# Fitting a minibinder to an SCP-2 sterol transfer protein

The surface this binder covers is a patch of greasy helical side chains, bordered by strands and a scattering of polar and charged groups. It belongs to an SCP-2 sterol transfer family protein from Paraburkholderia caballeronis.

Target sequence: MHNDAMQTLEDALDVLRADAAASYHRVLLELEGLALDVQVGDERFDCRCMDARLRFDAVRRDMRKPQPDITVRTDRHTILALIDGRLTMMNAVLARQLAVQGDALTLARLSRAVVAFSEGALRSRGMRALLQRYRA

Starting minibinder, 87 residues: NNDDDERSENTYRKKLLKEITKSPRFKRRIRRRGRQDPGDGREARRLLRRLKRLVRELEENPEEFYEILEEALDVYAEAMAILAAGD

Predicted structure:
Amino acid sequence: MHNDAMQTLEDALDVLRADAAASYHRVLLELEGLALDVQVGDERFDCRCMDARLRFDAVRRDMRKPQPDITVRTDRHTILALIDGRLTMMNAVLARQLAVQGDALTLARLSRAVVAFSEGALRSRGMRALLQRYRA
Amino acid sequence: NNDDDERSENTYRKKLLKEITKSPRFKRRIRRRGRQDPGDGREARRLLRRLKRLVRELEENPEEFYEILEEALDVYAEAMAILAAGD
Repeated sequence: MHNDAMQTLEDALDVLRADAAASYHRVLLELEGLALDVQVGDERFDCRCMDARLRFDAVRRDMRKPQPDITVRTDRHTILALIDGRLTMMNAVLARQLAVQGDALTLARLSRAVVAFSEGALRSRGMRALLQRYRA
Repeated sequence: NNDDDERSENTYRKKLLKEITKSPRFKRRIRRRGRQDPGDGREARRLLRRLKRLVRELEENPEEFYEILEEALDVYAEAMAILAAGD
């Protein structure tokens, strides 16, 4: 239940990889080496890109965990709109739907990754089906 | 540190607003809306001018940064609502 956003993102990335591999690899290229701390509503998880793979892990309080490159705070509605390609990261930030922290160049990489995702998602039949299921 | 986090988030919002006020793409979108609906085009241009003033005030008035930023974000939201009606 409380990991629905993490599972949604994992499912969406699997669909992108299957339906729009070039877009998927551009997402990985932009995020390579980055660690993100993500909060969606009351749900919190890590996202880390390494070895050409995005890994998601539920966050526990652990004093040894490295500082993230980006922190993200948002909600489920915003995540679904971003995955749909209907909302840009810039507009989400300016509408106070998405709060991000990080170095400006690193945030630009995240923004380009979201654009790459959206371009692939718009071409993906699997993504439309996934989004209908999670919006129900 | 939560205070440093909120400051960083809001600094990024200011940067994005500054970029928007200079954006040729945003200006083209306003012109397109004005061809569809001249009243909305005039209002969107008015809001863009107000947004530009607020961005200058953000840089000139650090003591009132949060208050000015909140107004600027509200102005942007109003402009986007007008522009979205044409999409």

The binder's first helix lies across the target's M89, M90, V93 and L107, while its fourth helix meets N91, L94 and R96. Throughout, R73 and residues numbered above 87 are the target's; all others named are the binder's.

Each trial applies script-chosen edits to the working design, meaning the best so far. All structures and binding outcomes here are computed predictions, with no experiment behind them.

## The first helix and its fourth-helix flank

Problem 1. In the first helix, S8 grazes Q101, E9 forms a salt bridge with the target's R73, Y12 nestles among M89, V93, V100 and L107, and R13 hydrogen-bonds to the backbone of V93 and L98. Do S8R, E9D, Y12D and R13D change the binder's hold?

Solution. Yes, its predicted hold is far weaker, with no reliable pose. Putting charged aspartate into a greasy patch is a plausible cause, though no edit is isolated.

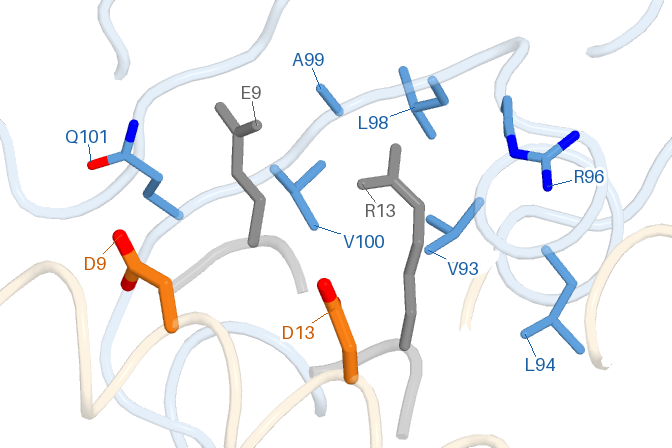
R13D and E9D near target V93, L98 and Q101, overlaid on the earlier pose, with old side chains gray, new ones orange and target residues blue. Only one of the repeated predictions is pictured each time, with dashes for its possible hydrogen bonds; the text counts only contacts that most of the models share.

Problem 2. On the fourth helix, E70 pairs with the target's R96, while D74 has no steady partner. E70T with D74E: keep, cut or indifferent?

Solution. Cut; predicted binding worsens. Neither new residue makes lasting contact, and R13 loses its bond to L98. Losing the salt bridge probably contributes, since threonine is short and uncharged.

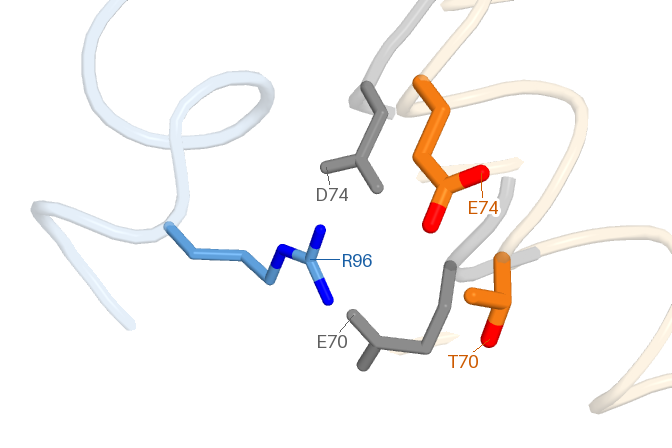
E70T and D74E, shown with target R96.

Problem 3. K15 rests against the target's A104, and M80, on the fourth helix, brushes N91. What is the expected outcome of K15H with M80D?

Solution. Probably improved binding, so both edits enter the working design. H15 has no steady contact and D80 only skims N91, leaving the gain unexplained.

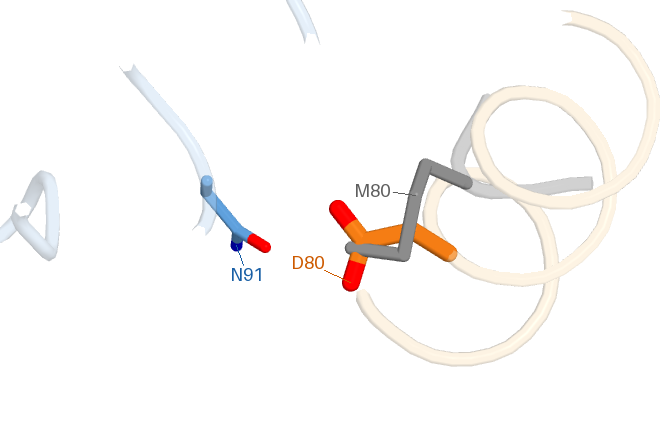
M80D beside target N91.

Problem 4. D5 hydrogen-bonds to the target's Q101. R13 holds the backbone of V93 and L98 but sits near the similarly positive R96. Should we prioritize D5E with R13K?

Solution. No; predicted binding falls sharply, and the binder has no dependable placement. Both edits preserve charge, so altered reach or geometry may matter in this setting, but neither can be blamed alone.

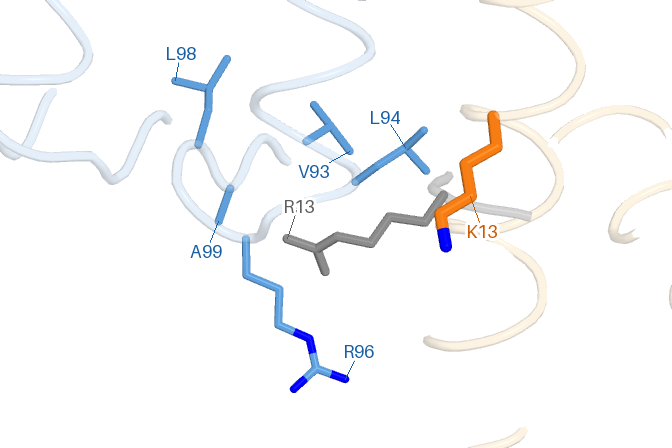
R13K near target V93, R96 and L98.

Problem 5. T11 has no steady contact, Y12 occupies the target's greasy patch, and R13 still holds the backbone near R96. If we swap in T11I, Y12F and R13K, does the grip change?

Solution. Yes, the modelled grip improves, and all three carry forward. The pose shifts: I11 meets A104 and L107, F12 adds L110 and S111 to tyrosine's contacts, and K13 lies along M90, V93 and L94. S8 and H15 gain hydrogen bonds to the backbone of G102 and A104, respectively, while the D5–Q101 bond and E9–R73 salt bridge disappear.

Better hydrophobic packing plausibly outweighs those losses. R13K also appeared in the previous trial, so its value may depend on its neighbours.

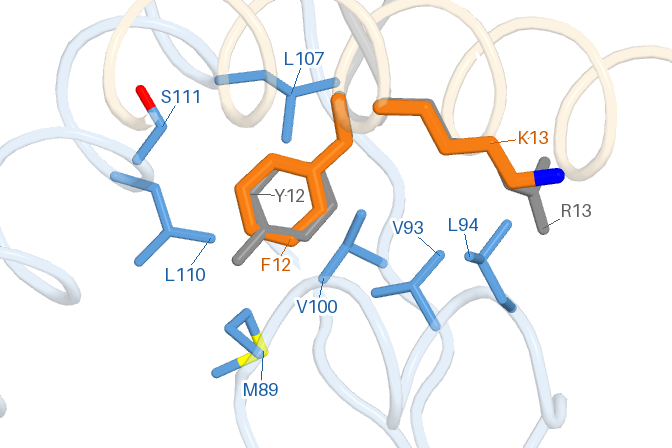
Y12F and R13K near target M89, V93 and L107, with the old binder laid onto the new pose.

## Along the target's helical face

Problem 6. S8 and H15 make their new backbone bonds, and D80 now hydrogen-bonds to the target's N91. What is the call on S8L, H15W and D80N?

Solution. Cut; computed binding is far worse, without a trustworthy pose. Leucine lacks serine's hydroxyl and tryptophan is much bulkier than histidine, so the close approach to the target's backbone may be spoiled.

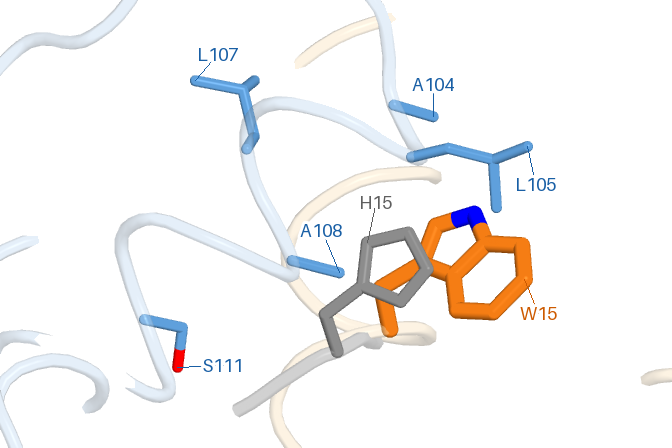
H15W near target A104, L107 and A108.

Problem 7. D4 grazes the target's Q101, L16 sits against M89, M90 and S111, E19 lies along S111, R112 and V115, and R25 reaches L122 from the second helix. What should we expect from D4N, L16N, E19R and R25E?

Solution. Probably much weaker binding; no convincing pose emerges. Asparagine may be too polar for the two methionines, and arginine at 19 could be repelled by R112.

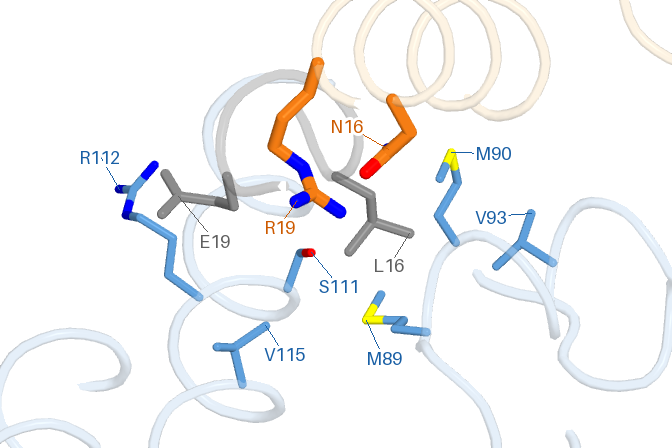
L16N and E19R near target M89, M90, R112 and V115.

Problem 8. E9 now only skims the target around A99, I11 touches A104 and L107, loop residue S23 brushes E119, and the binder's L73 covers M90 and L94. Does a design with E9R, I11M, S23R and L73F deserve priority?

Solution. No, predicted binding drops steeply. R9 reaches V93 but approaches positive R96, and R23 meets V115 but crowds the binder's own R26. M11 retains only A104. F73 preserves leucine's contacts, yet nearby Y76 loses its hold on N91 and L94. Charge repulsion and loosened packing may both contribute.

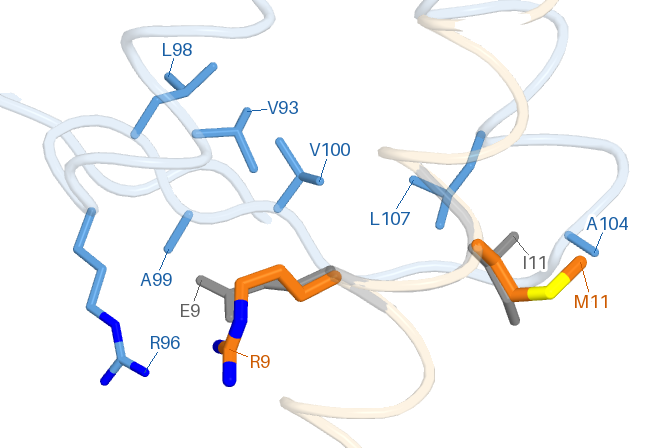
E9R and I11M near target V93, R96, A104 and L107.

Problem 9. I11 and F12 together cover the target's M89, V93, V100, A104, L107 and L110. Does the binder hold on differently with I11K and F12D?

Solution. Yes, it is predicted to lose much of its hold, and its placement becomes uncertain. Burying charges against these nonpolar residues would likely strip away their water with little compensation.

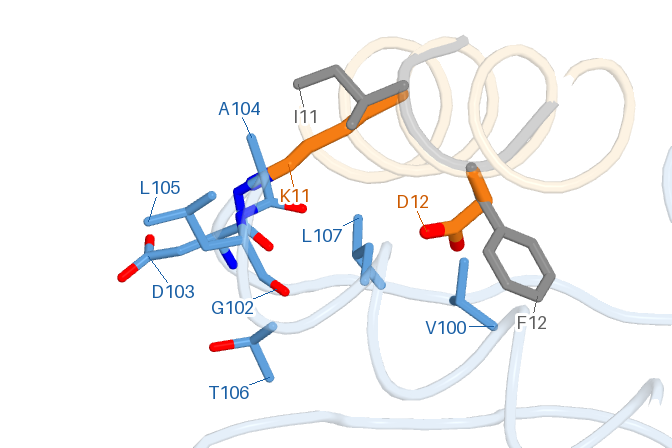
F12D and I11K overlaid on the earlier pose, near target V100, A104 and L107.

Problem 10. E19 lies against the target's R112 and V115, S23 lightly touches E119, and D80 bonds to N91. Do we keep or cut E19Q, S23K and D80R?

Solution. Cut; modelled binding is far poorer, with no settled pose. All three edits make the binder more positive, which may be unwelcome near R112, and a long arginine at 80 might not preserve the N91 bond.

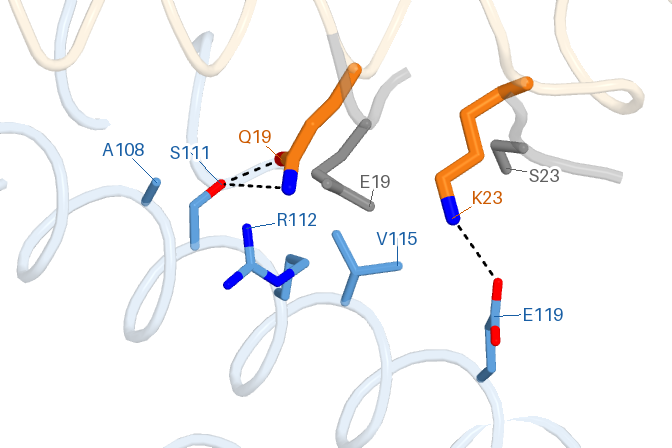
E19Q and S23K near target R112, V115 and E119.

Problem 11. S8 and H15 bond to the target's backbone at G102 and A104, while E19 rests on S111, R112 and V115. What is the likely result of S8W, H15M and E19Y?

Solution. Greatly diminished binding is expected, and no pose is reliable. Methionine cannot reproduce histidine's side-chain hydrogen bond, and tryptophan may not fit serine's space. This echoes trial 6, though neither separates the two positions.

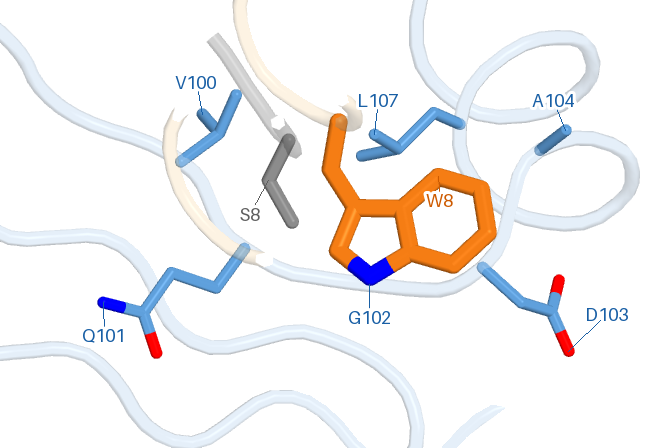
S8W near target Q101, G102 and A104.

## The central patch and its outer edges

Problem 12. E19 touches the target's V115, I20 meets M90, and R25 reaches L122. Y76 covers M90 and L94 while hydrogen-bonding to N91. Should E19N, I20V, R25F and Y76G move up our list?

Solution. No; computed binding falls a long way, leaving no credible pose. Glycine removes the entire tyrosine side chain and tends to destabilize helices, making it a reasonable suspect among the four.

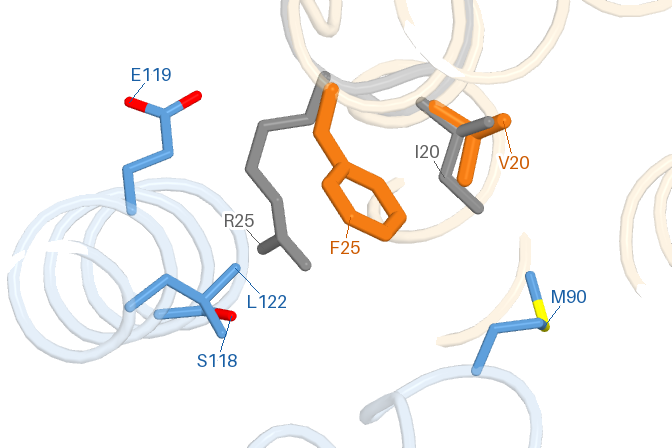
R25F and I20V overlaid on the earlier pose, near target M90, E119 and L122.

Problem 13. E9 skims the target's A99, K13 stretches over M90, V93 and L94, L17 touches M90, and R25 meets L122. Do E9S, K13R, L17Q and R25W alter the grip?

Solution. Yes, the predicted grip is far weaker, with no clear placement. Polar glutamine may suit M90 poorly, and arginine at 13, although accommodated at the start, might fit the shifted pose less well.

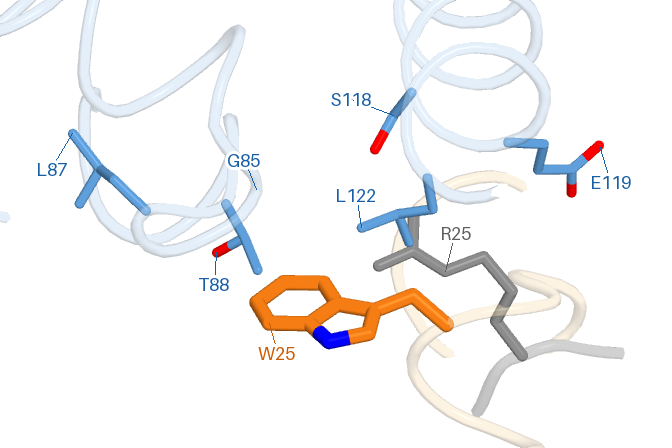
R25W overlaid on the earlier pose, near target S118, E119 and L122.

Problem 14. N2 and A77 have no steady partners, D5 now forms a salt bridge with the target's R73, and R25 touches L122. N2D, D5E, R25L and A77E: keep, cut or indifferent?

Solution. Keep; predicted binding improves, and all four join the working design. D2 makes no lasting contact, E5 maintains the salt bridge, and L25 settles against S118, E119 and L122. E77 reaches L94, and Y76 gains packing against N91.

Broader contact or the added negative charge may help, but no edit earns individual credit. D5E, part of the setback in trial 4, is evidently tolerated here.

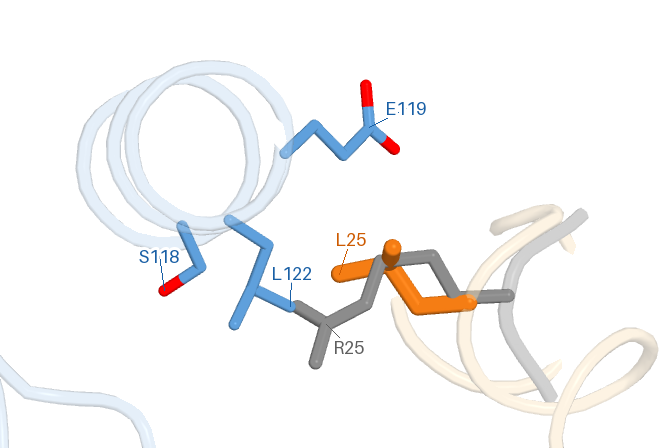
R25L beside target S118, E119 and L122.

Problem 15. F12 fills the target's greasy patch, L16 adjoins it at M89, M90 and S111, and S23 now hydrogen-bonds to E119. What outcome is expected for F12N, L16I and S23W?

Solution. Probably far weaker binding, with no dependable pose. As in trials 1 and 9, a small polar residue replaces the ring at 12, suggesting that this patch needs a large hydrophobic partner.

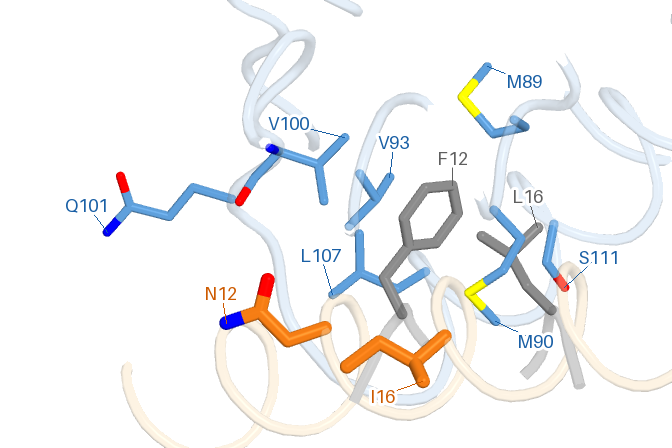
F12N and L16I overlaid on the earlier pose, near target M89, M90, V93 and L107.

Problem 16. D4 just reaches the target's Q101, while L25 rests on S118, E119 and L122. Should we prioritize D4L with L25T?

Solution. No particular reason to; predicted binding is about unchanged, and the working design stays. L4 still grazes Q101, and T25 only brushes E119 and L122. Leucine's close packing at this edge therefore seems dispensable.

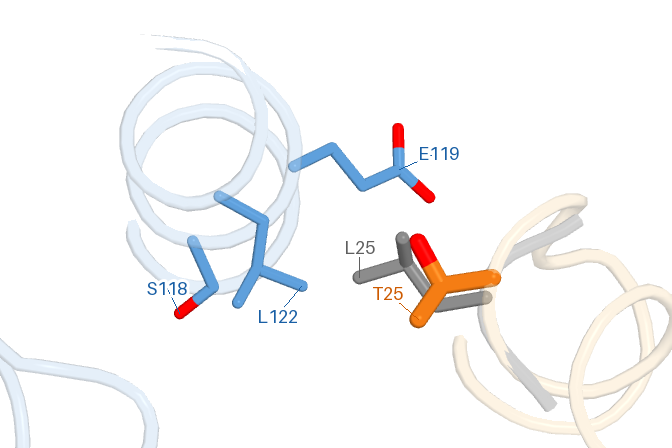
L25T beside target S118, E119 and L122.

## The whole interface

The best design comes from trial 14 and is predicted to bind far better than the start. It carries K15H and M80D, then T11I, Y12F and R13K, and finally N2D, D5E, R25L and A77E.

Final sequence: NDDDEERSENIFKKHLLKEITKSPLFKRRIRRRGRQDPGDGREARRLLRRLKRLVRELEENPEEFYEILEEALDVYEEADAILAAGD

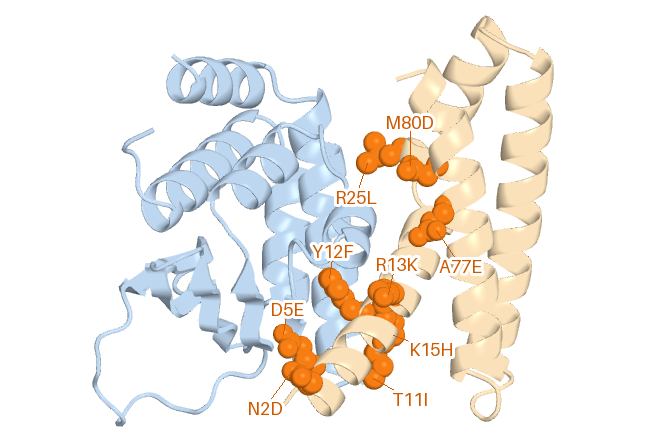
The final complex, with the target pale blue, the binder pale orange and side chains changed from the start as orange spheres.

The predictions favor a hydrophobic stripe on the binder's first helix: an aromatic ring at 12, supported by aliphatic residues at 11, 16, 17 and 20 and the long stem of K13. Beside it, they favor small, polar S8 and hydrogen-bonding H15 against the target's backbone. On the fourth helix, L73 and Y76 cover the target's M90 and L94, while Y76 and D80 bond to N91.

At the edges, the favored design places acids at 5 and 19, near the target's R73 and R112, and serine at 23 beside E119. Positions 4 and 25 look more forgiving. Because the edits came in groups, these preferences remain inferences. The predictions argue against charged or small polar residues at 11, 12 and 16, bulky replacements at 8 and 15, stripping the ring from 76, and new positive charges beside the target's arginines.